# Tuning an antibody against a PqqD family protein

The target is a PqqD family protein from Planctomycetota, or possibly one domain of it: MLELNYRVTPDPDVVITELEGKEAVLLHLGTKMYFTLNETGLRIWQMLSSGLTAGEISEIIQNEFDVLPEKARESVLKLIHELIREKLVKVVDG

The starting binder is an antibody Fv: VH: QVQLKESGPGLVAPSQSLSITCTVSGFSLDDNSVHWVRQPPGKGLEWLGIIYFGGNTHYDSALMSRLSISKDNSKSQVFLKMNSLQSTDTAMYYCASSDFETGWAMEYWGQGTLVTVSA VL: DVLMTQTPLSLPVSLGDQASISCRSSQILDDSDGDTYLEWYLQKPGQSPKLLIYKVSNRFSGVPDRFSGSGSGTDFTLKISGVEAEDLGVYYCFQRSYGRYTFGGGTQLEIK

Structure prediction before any mutation:
Amino acid sequence: MLELNYRVTPDPDVVITELEGKEAVLLHLGTKMYFTLNETGLRIWQMLSSGLTAGEISEIIQNEFDVLPEKARESVLKLIHELIREKLVKVVDG
Amino acid sequence: QVQLKESGPGLVAPSQSLSITCTVSGFSLDDNSVHWVRQPPGKGLEWLGIIYFGGNTHYDSALMSRLSISKDNSKSQVFLKMNSLQSTDTAMYYCASSDFETGWAMEYWGQGTLVTVSA
Amino acid sequence: DVLMTQTPLSLPVSLGDQASISCRSSQILDDSDGDTYLEWYLQKPGQSPKLLIYKVSNRFSGVPDRFSGSGSGTDFTLKISGVEAEDLGVYYCFQRSYGRYTFGGGTQLEIK
Repeated sequence: MLELNYRVTPDPDVVITELEGKEAVLLHLGTKMYFTLNETGLRIWQMLSSGLTAGEISEIIQNEFDVLPEKARESVLKLIHELIREKLVKVVDG
Repeated sequence: QVQLKESGPGLVAPSQSLSITCTVSGFSLDDNSVHWVRQPPGKGLEWLGIIYFGGNTHYDSALMSRLSISKDNSKSQVFLKMNSLQSTDTAMYYCASSDFETGWAMEYWGQGTLVTVSA
Repeated sequence: DVLMTQTPLSLPVSLGDQASISCRSSQILDDSDGDTYLEWYLQKPGQSPKLLIYKVSNRFSGVPDRFSGSGSGTDFTLKISGVEAEDLGVYYCFQRSYGRYTFGGGTQLEIK
């Protein structure tokens, strides 16, 4: 399974459209699939796009959204797994 | 005991909007995701979209422009909205729960609600 | 789009026989995370679908041992050993690995 020290990067075929800075739509030009990110999802996407590890993102989400550490880690890892499965990100260093 | 139940309008006129509510029990929408699937009478299954536990959504690209999925975790409700209905949207509509452990497979399904689009 | 072709369209069997249903995809379904998201569902007459198999070969909770899934790449099979009357219905394969998520056209299992 994914580990907290993993990094992922946006797939080069993914186009993002942010909506009022709160949500975003991702379009994968190859698969032609749409994925909509809510506020928390967009924040996570921005951090992974900047090169942060799953662990670093989890710590930031924990503080910004006032959630327990274990819940933050679980949610971030599950989302990253969903993004990998949908070919929206690629694993780096793994 | 996981249960899902769809509630929709039954009969809808062409060009109008469809709204279906999926009411769930036996699991939390904070931890589980919900799919929507439809089945035209006498035909096969068509996947429509999913709302993930964290609130992100994923839609079939052919329907994305007309389709919206949302939820209210505190009411244990998931909502499907579809605009600009046509007769080809006549179908049984199902919601189905899913868990990360199965990789978000459509584990438990509601009974479905028939929506007929007719003048 | 990934086209999922099921054969046969109709499968008449006697009780106690083995049944085999094929699902073929128009492109390879392997996923980079090491899993293939190929699922099997049964829809009994007048009922909603029910999950049988996920990730090619894993039986969902409560599914009898007589159901087994296998395959890789483009070719996937559901086998039912010792068909029982409660197994009647339409079987669908479903892929969530590439592009639009697509069901196969269905295979109707019938008792002779």

The site combines a strand around M33 to N38, a helical face from K71 to E86, and loop residues T31 and K87. Antibody residues carry the prefix H: (heavy) or L: (light) and are numbered sequentially along each chain; target residues have no prefix. All structures, and all verdicts on binding, come from computation rather than measurement.

## 1. H:G54N + L:D31N

H:G54, in CDR-H2, hydrogen-bonds to N38 through its backbone, and L:D31, in CDR-L1, forms a salt bridge with K87. What happens when both become asparagine?

The variant is predicted to bind far worse, and has no reliable pose. One mutation adds bulk and the other removes a charge, but their effects cannot be separated here.

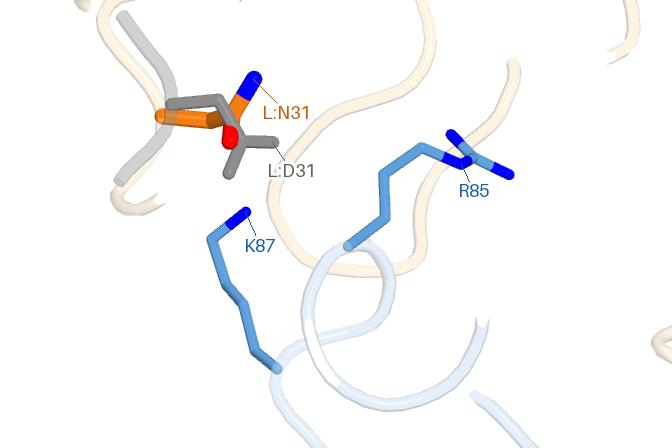
L:D31N near R85 and K87, overlaid on the earlier pose, with the old side chain gray, the new one orange and target residues blue. The close-ups each come from a single predicted structure, whose polar contacts are dashed; a bond that most other predictions lack is treated as absent in the text.

## 2. H:Y52F

H:Y52, in CDR-H2, rests against F35 and E82. Can it spare its hydroxyl?

The phenylalanine variant underperforms in silico and yields no dependable model. The ring remains, so the hydroxyl probably matters as a polar partner beside acidic E82.

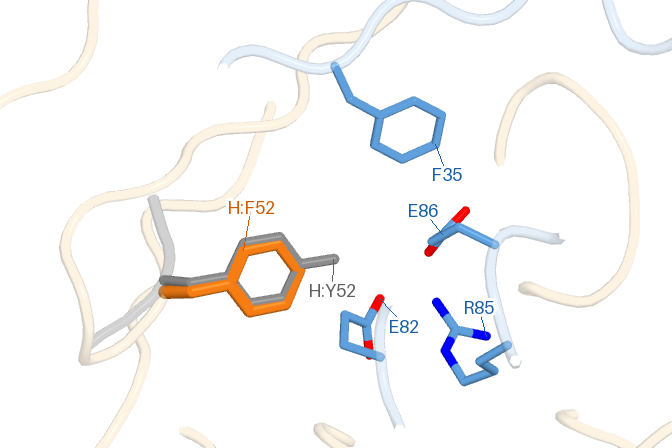
H:Y52F with F35, E82, R85 and E86.

## 3. H:G54D

How does aspartate fare in place of H:G54, whose backbone bonds to N38?

It ranks far lower, with the binding mode unresolved. Burying a charge near hydrophobic L79 may be costly.

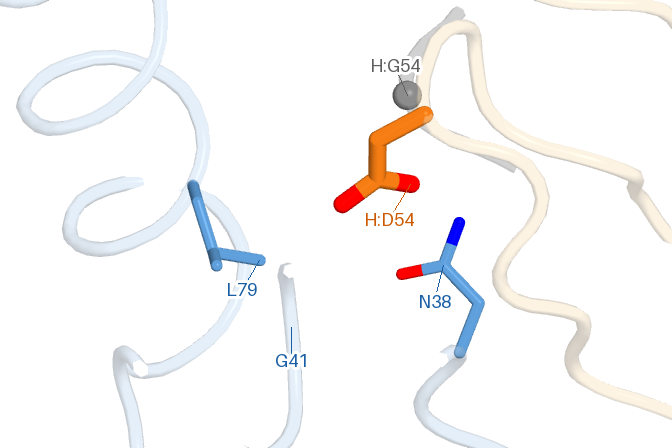
H:G54D near N38, G41 and L79, overlaid on the earlier pose.

## 4. H:T57S

H:T57, in CDR-H2, pairs backbone to backbone with T36. Does its methyl group matter?

Predicted binding is about the same, and the starting design stays. Serine keeps the pairing, which needs no particular side chain. The L:D31 salt bridge disappears without evident net cost.

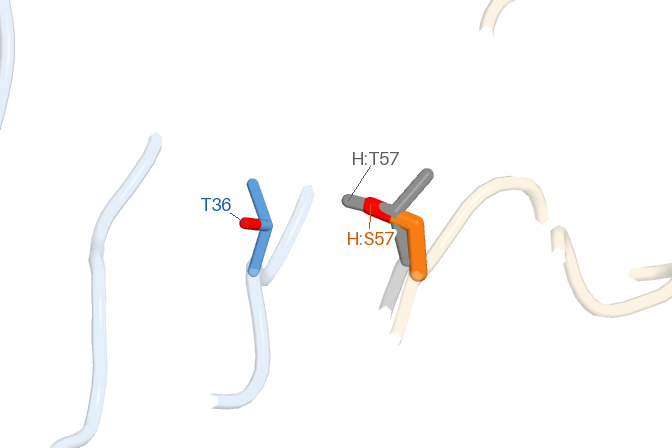
H:T57S beside T36.

## 5. H:G54H

Can a histidine ring replace H:G54 at its backbone contact with N38?

This variant ranks level with the start and is not kept. Histidine preserves the bond and lies against S75 and L79, while hydrogen bonds elsewhere rearrange. Size alone therefore cannot explain the aspartate result; a largely neutral ring may suit this surface better than a short, very polar group.

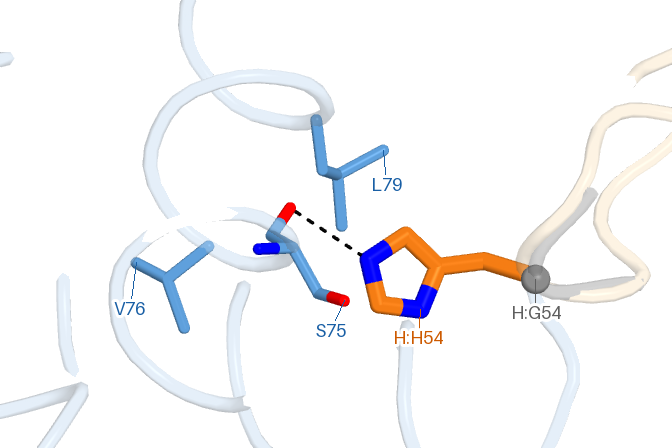
H:G54H with S75, V76 and L79.

## 6. L:R100Q

L:R100, in CDR-L3, only grazes M33. What does glutamine do at such a marginal position?

It is predicted to bind far better, making this the best design so far. Glutamine merely brushes T31, so its own contacts explain little. Elsewhere, H:Y52 gains a hydrogen bond to E82, H:H58 trades its E86 bond for the Y34 backbone, L:D30 takes over the K87 salt bridge from L:D31, and L:D33 releases H81. Removing a positive charge may help near a surface bearing R85 and K87.

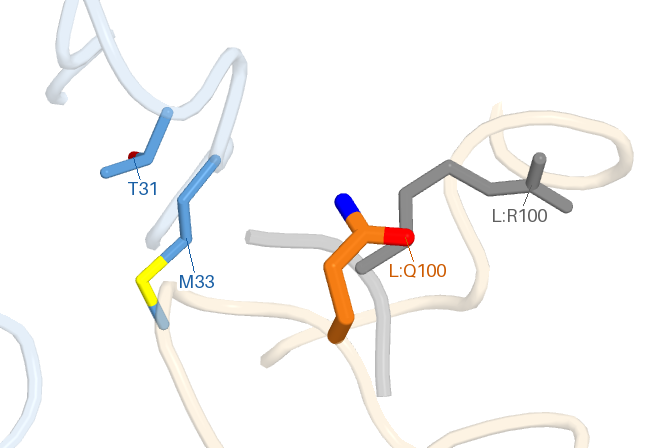
L:R100Q with T31 and M33.

## 7. H:F53L

With L:R100Q carried forward, can leucine stand in for H:F53, which lies against S75 and K78?

The mutation is predicted to destabilize the complex greatly, and no clear pose emerges. A broad, flat ring probably covers the helix and the lysine's hydrocarbon stem better than a branched chain.

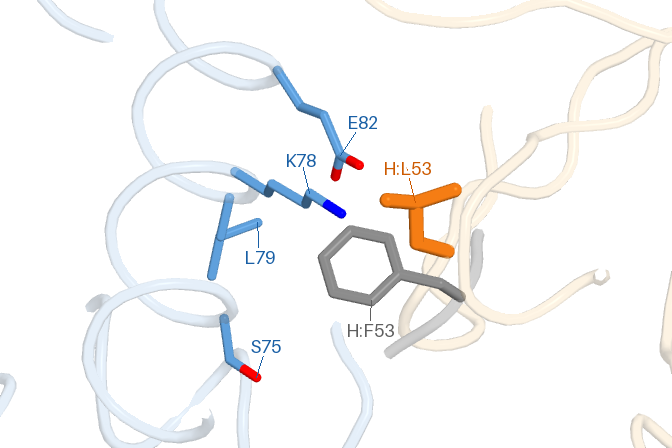
H:F53L with S75, K78, L79 and E82.

## 8. H:G55D

H:G55, in CDR-H2, makes only glancing contact with N38. Is there room for aspartate?

The variant ranks far lower and cannot be placed with confidence. The loop may need glycine's flexibility, or the target's nearby E23 and E39 may repel the acid.

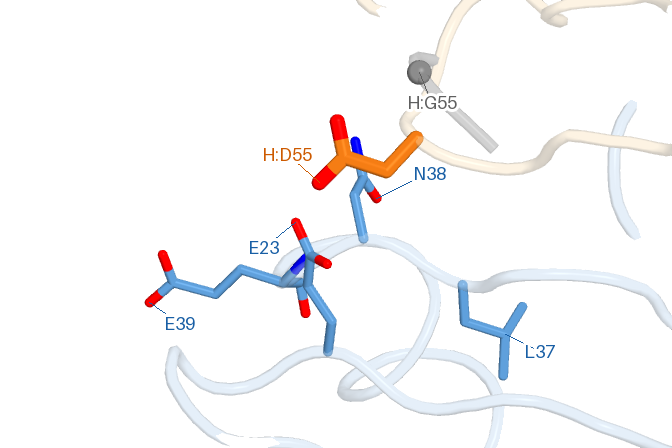
H:G55D near E23, L37, N38 and E39, overlaid on the earlier pose.

## 9. H:Y59T

H:Y59, at the end of CDR-H2, skims Y34 and T36. Will a smaller threonine serve?

It underperforms by a wide margin in silico. Threonine lightly touches M33 and Y34, and neighboring H:H58 loses its bond to the Y34 backbone, though other contacts form. These shifts hardly explain so large a drop; the tyrosine may support the loop's shape.

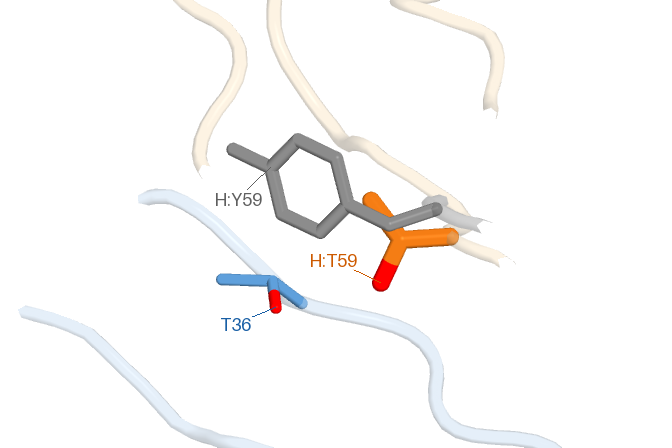
H:Y59T beside T36.

## 10. H:Y52V + L:Y98F

H:Y52 now both contacts F35 and hydrogen-bonds to E82, while L:Y98, in CDR-L3, leans on T31 and K87. What follows from trimming both?

Predicted binding is far worse, with no trustworthy pose. Valine lacks both ring and hydroxyl, making it a plausible cause given variant 2, but L:Y98F may contribute.

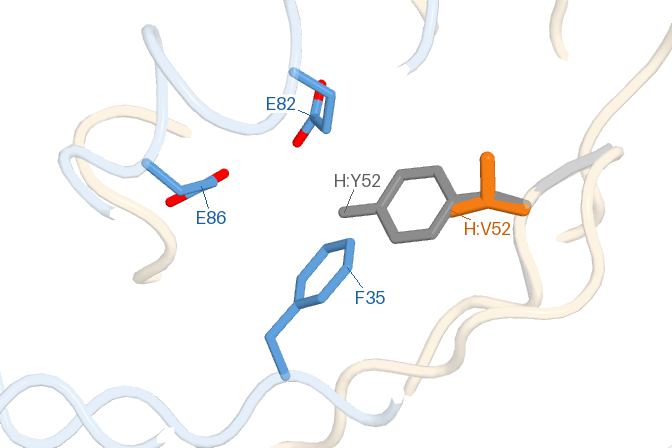
H:Y52V near F35, E82 and E86, overlaid on the earlier pose.

## 11. H:Y52R

Could arginine, with its positive charge, take over the contacts of H:Y52 with F35 and E82?

This variant ranks far lower, and its placement is uncertain. Charge complementarity is apparently insufficient: the position seems to need a rigid ring and a hydroxyl together.

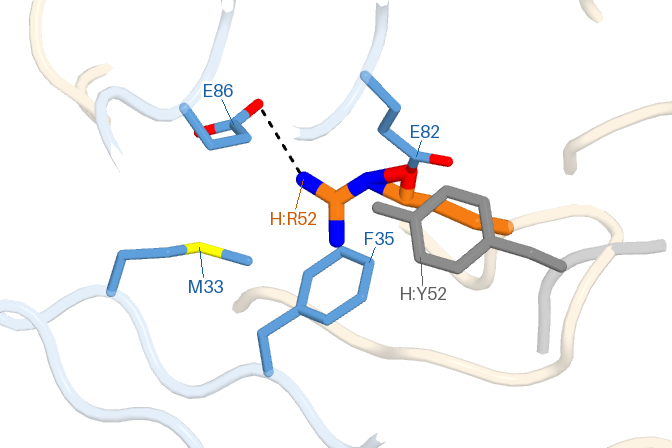
H:Y52R with M33, F35, E82 and E86.

## 12. H:F100A + L:G99A

H:F100, in CDR-H3, covers K78 and H81, and the backbone of L:G99, in CDR-L3, bonds to E86. How do two alanines compare?

The pair is predicted to destabilize the complex severely, leaving no convincing model. Lost aromatic packing, a strained light-chain loop or both could be responsible.

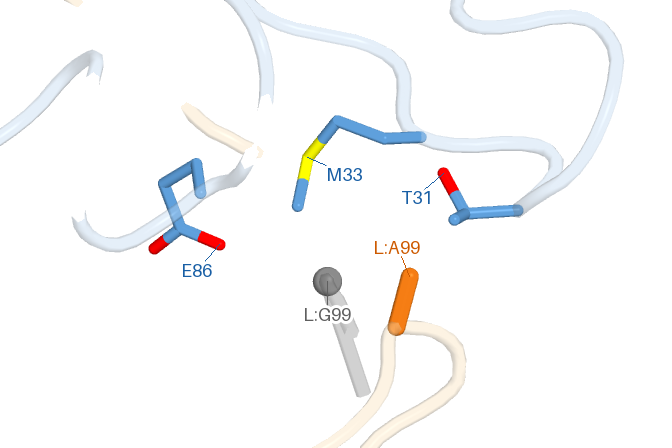
L:G99A with T31, M33 and E86.

## 13. H:T57I + H:F100Y

H:T57 pairs with the T36 backbone, and H:F100 sits against K78 and H81. What if each grows a little?

The variant outperforms the best design so far in silico, and both mutations are carried forward. Isoleucine keeps the backbone pairing, while tyrosine keeps the packing and adds a hydrogen bond to H81. L:D33 also regains H81, although H:H58 lets go of Y34. The new hydroxyl is an appealing explanation, but neither mutation is tested alone.

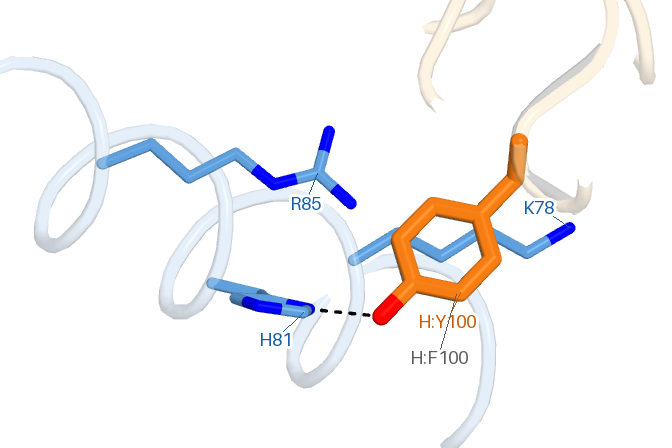
H:F100Y with K78, H81 and R85.

## 14. L:R96Q

L:R96, in CDR-L3, has no stable target contact in the best design so far, though it starts out near the like-charged R85. What does neutralizing it do?

The variant is predicted to bind worse. Glutamine just reaches R85, and the pose shifts: despite new contacts with K78 and E86, H:D30 loses K71, H:F53 loses S75 and H:G54 loses N38. The arginine may help position the loops indirectly.

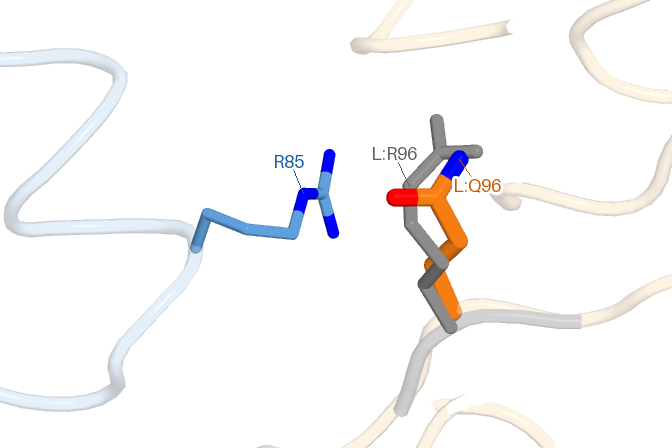
L:R96Q beside R85, with the earlier binder overlaid on the new pose.

## 15. H:H58L + H:W104Y

H:H58 touches M33, while H:W104, in CDR-H3, lies against E82 and hydrogen-bonds to it. How do leucine and tyrosine fare in their places?

Together they rank lower and are not kept. Leucine contacts M33, F35 and E86, and tyrosine keeps the E82 interactions while reaching R85. L:S32 loses its bond to K87, but the contacts otherwise offer little explanation, and neither mutation can be singled out.

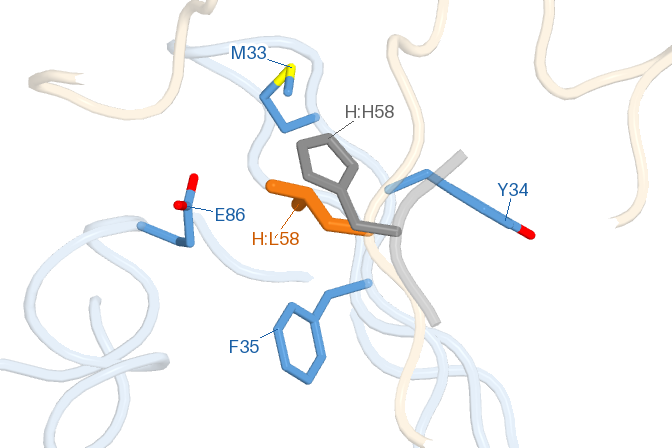
H:H58L with M33, Y34, F35 and E86.

## What the target asks of a binder

The best design overall carries L:R100Q + H:T57I + H:F100Y, and is predicted to bind far better than the start, with a confidently modelled interface: VH: QVQLKESGPGLVAPSQSLSITCTVSGFSLDDNSVHWVRQPPGKGLEWLGIIYFGGNIHYDSALMSRLSISKDNSKSQVFLKMNSLQSTDTAMYYCASSDYETGWAMEYWGQGTLVTVSA VL: DVLMTQTPLSLPVSLGDQASISCRSSQILDDSDGDTYLEWYLQKPGQSPKLLIYKVSNRFSGVPDRFSGSGSGTDFTLKISGVEAEDLGVYYCFQRSYGQYTFGGGTQLEIK

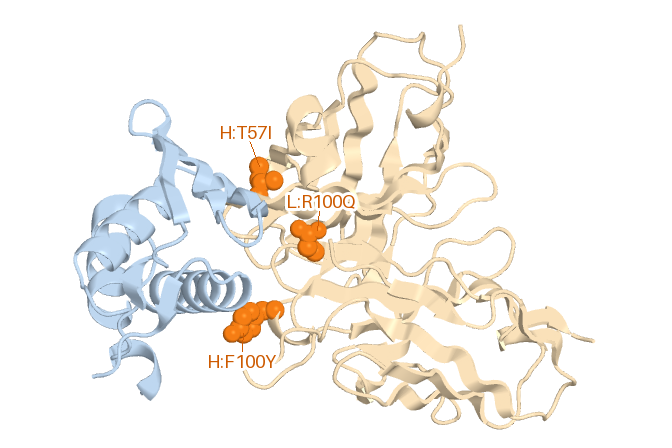
The final complex, with the target pale blue, the binder pale orange and the mutated side chains as orange spheres.

The predictions favor aromatic side chains along the helix: tyrosine at H:52 against F35 and E82, phenylalanine at H:53 against S75 and K78, and, less firmly established, tyrosine at H:100 by H81 and tryptophan at H:104 by E82. Along the strand, they favor a CDR-H2 that offers backbone bonds to T36 and N38, with H:N56 against F35 and L37. H:57 tolerates several side chains, and H:54 accepts glycine or histidine.

Around this core, the model pairs H:D31 with K71, L:D30 with K87 and L:D33 with R85, while L:G99 and L:Y101 hydrogen-bond to E86. Glutamine in place of arginine at L:100 gives the clearest predicted gain, yet the same exchange at L:96 is unfavorable.

The predictions argue against aspartate at H:54 or H:55, against replacing H:Y52 or H:F53, and against shrinking H:Y59 to threonine. Here, a residue that scarcely meets the target is not necessarily free to change.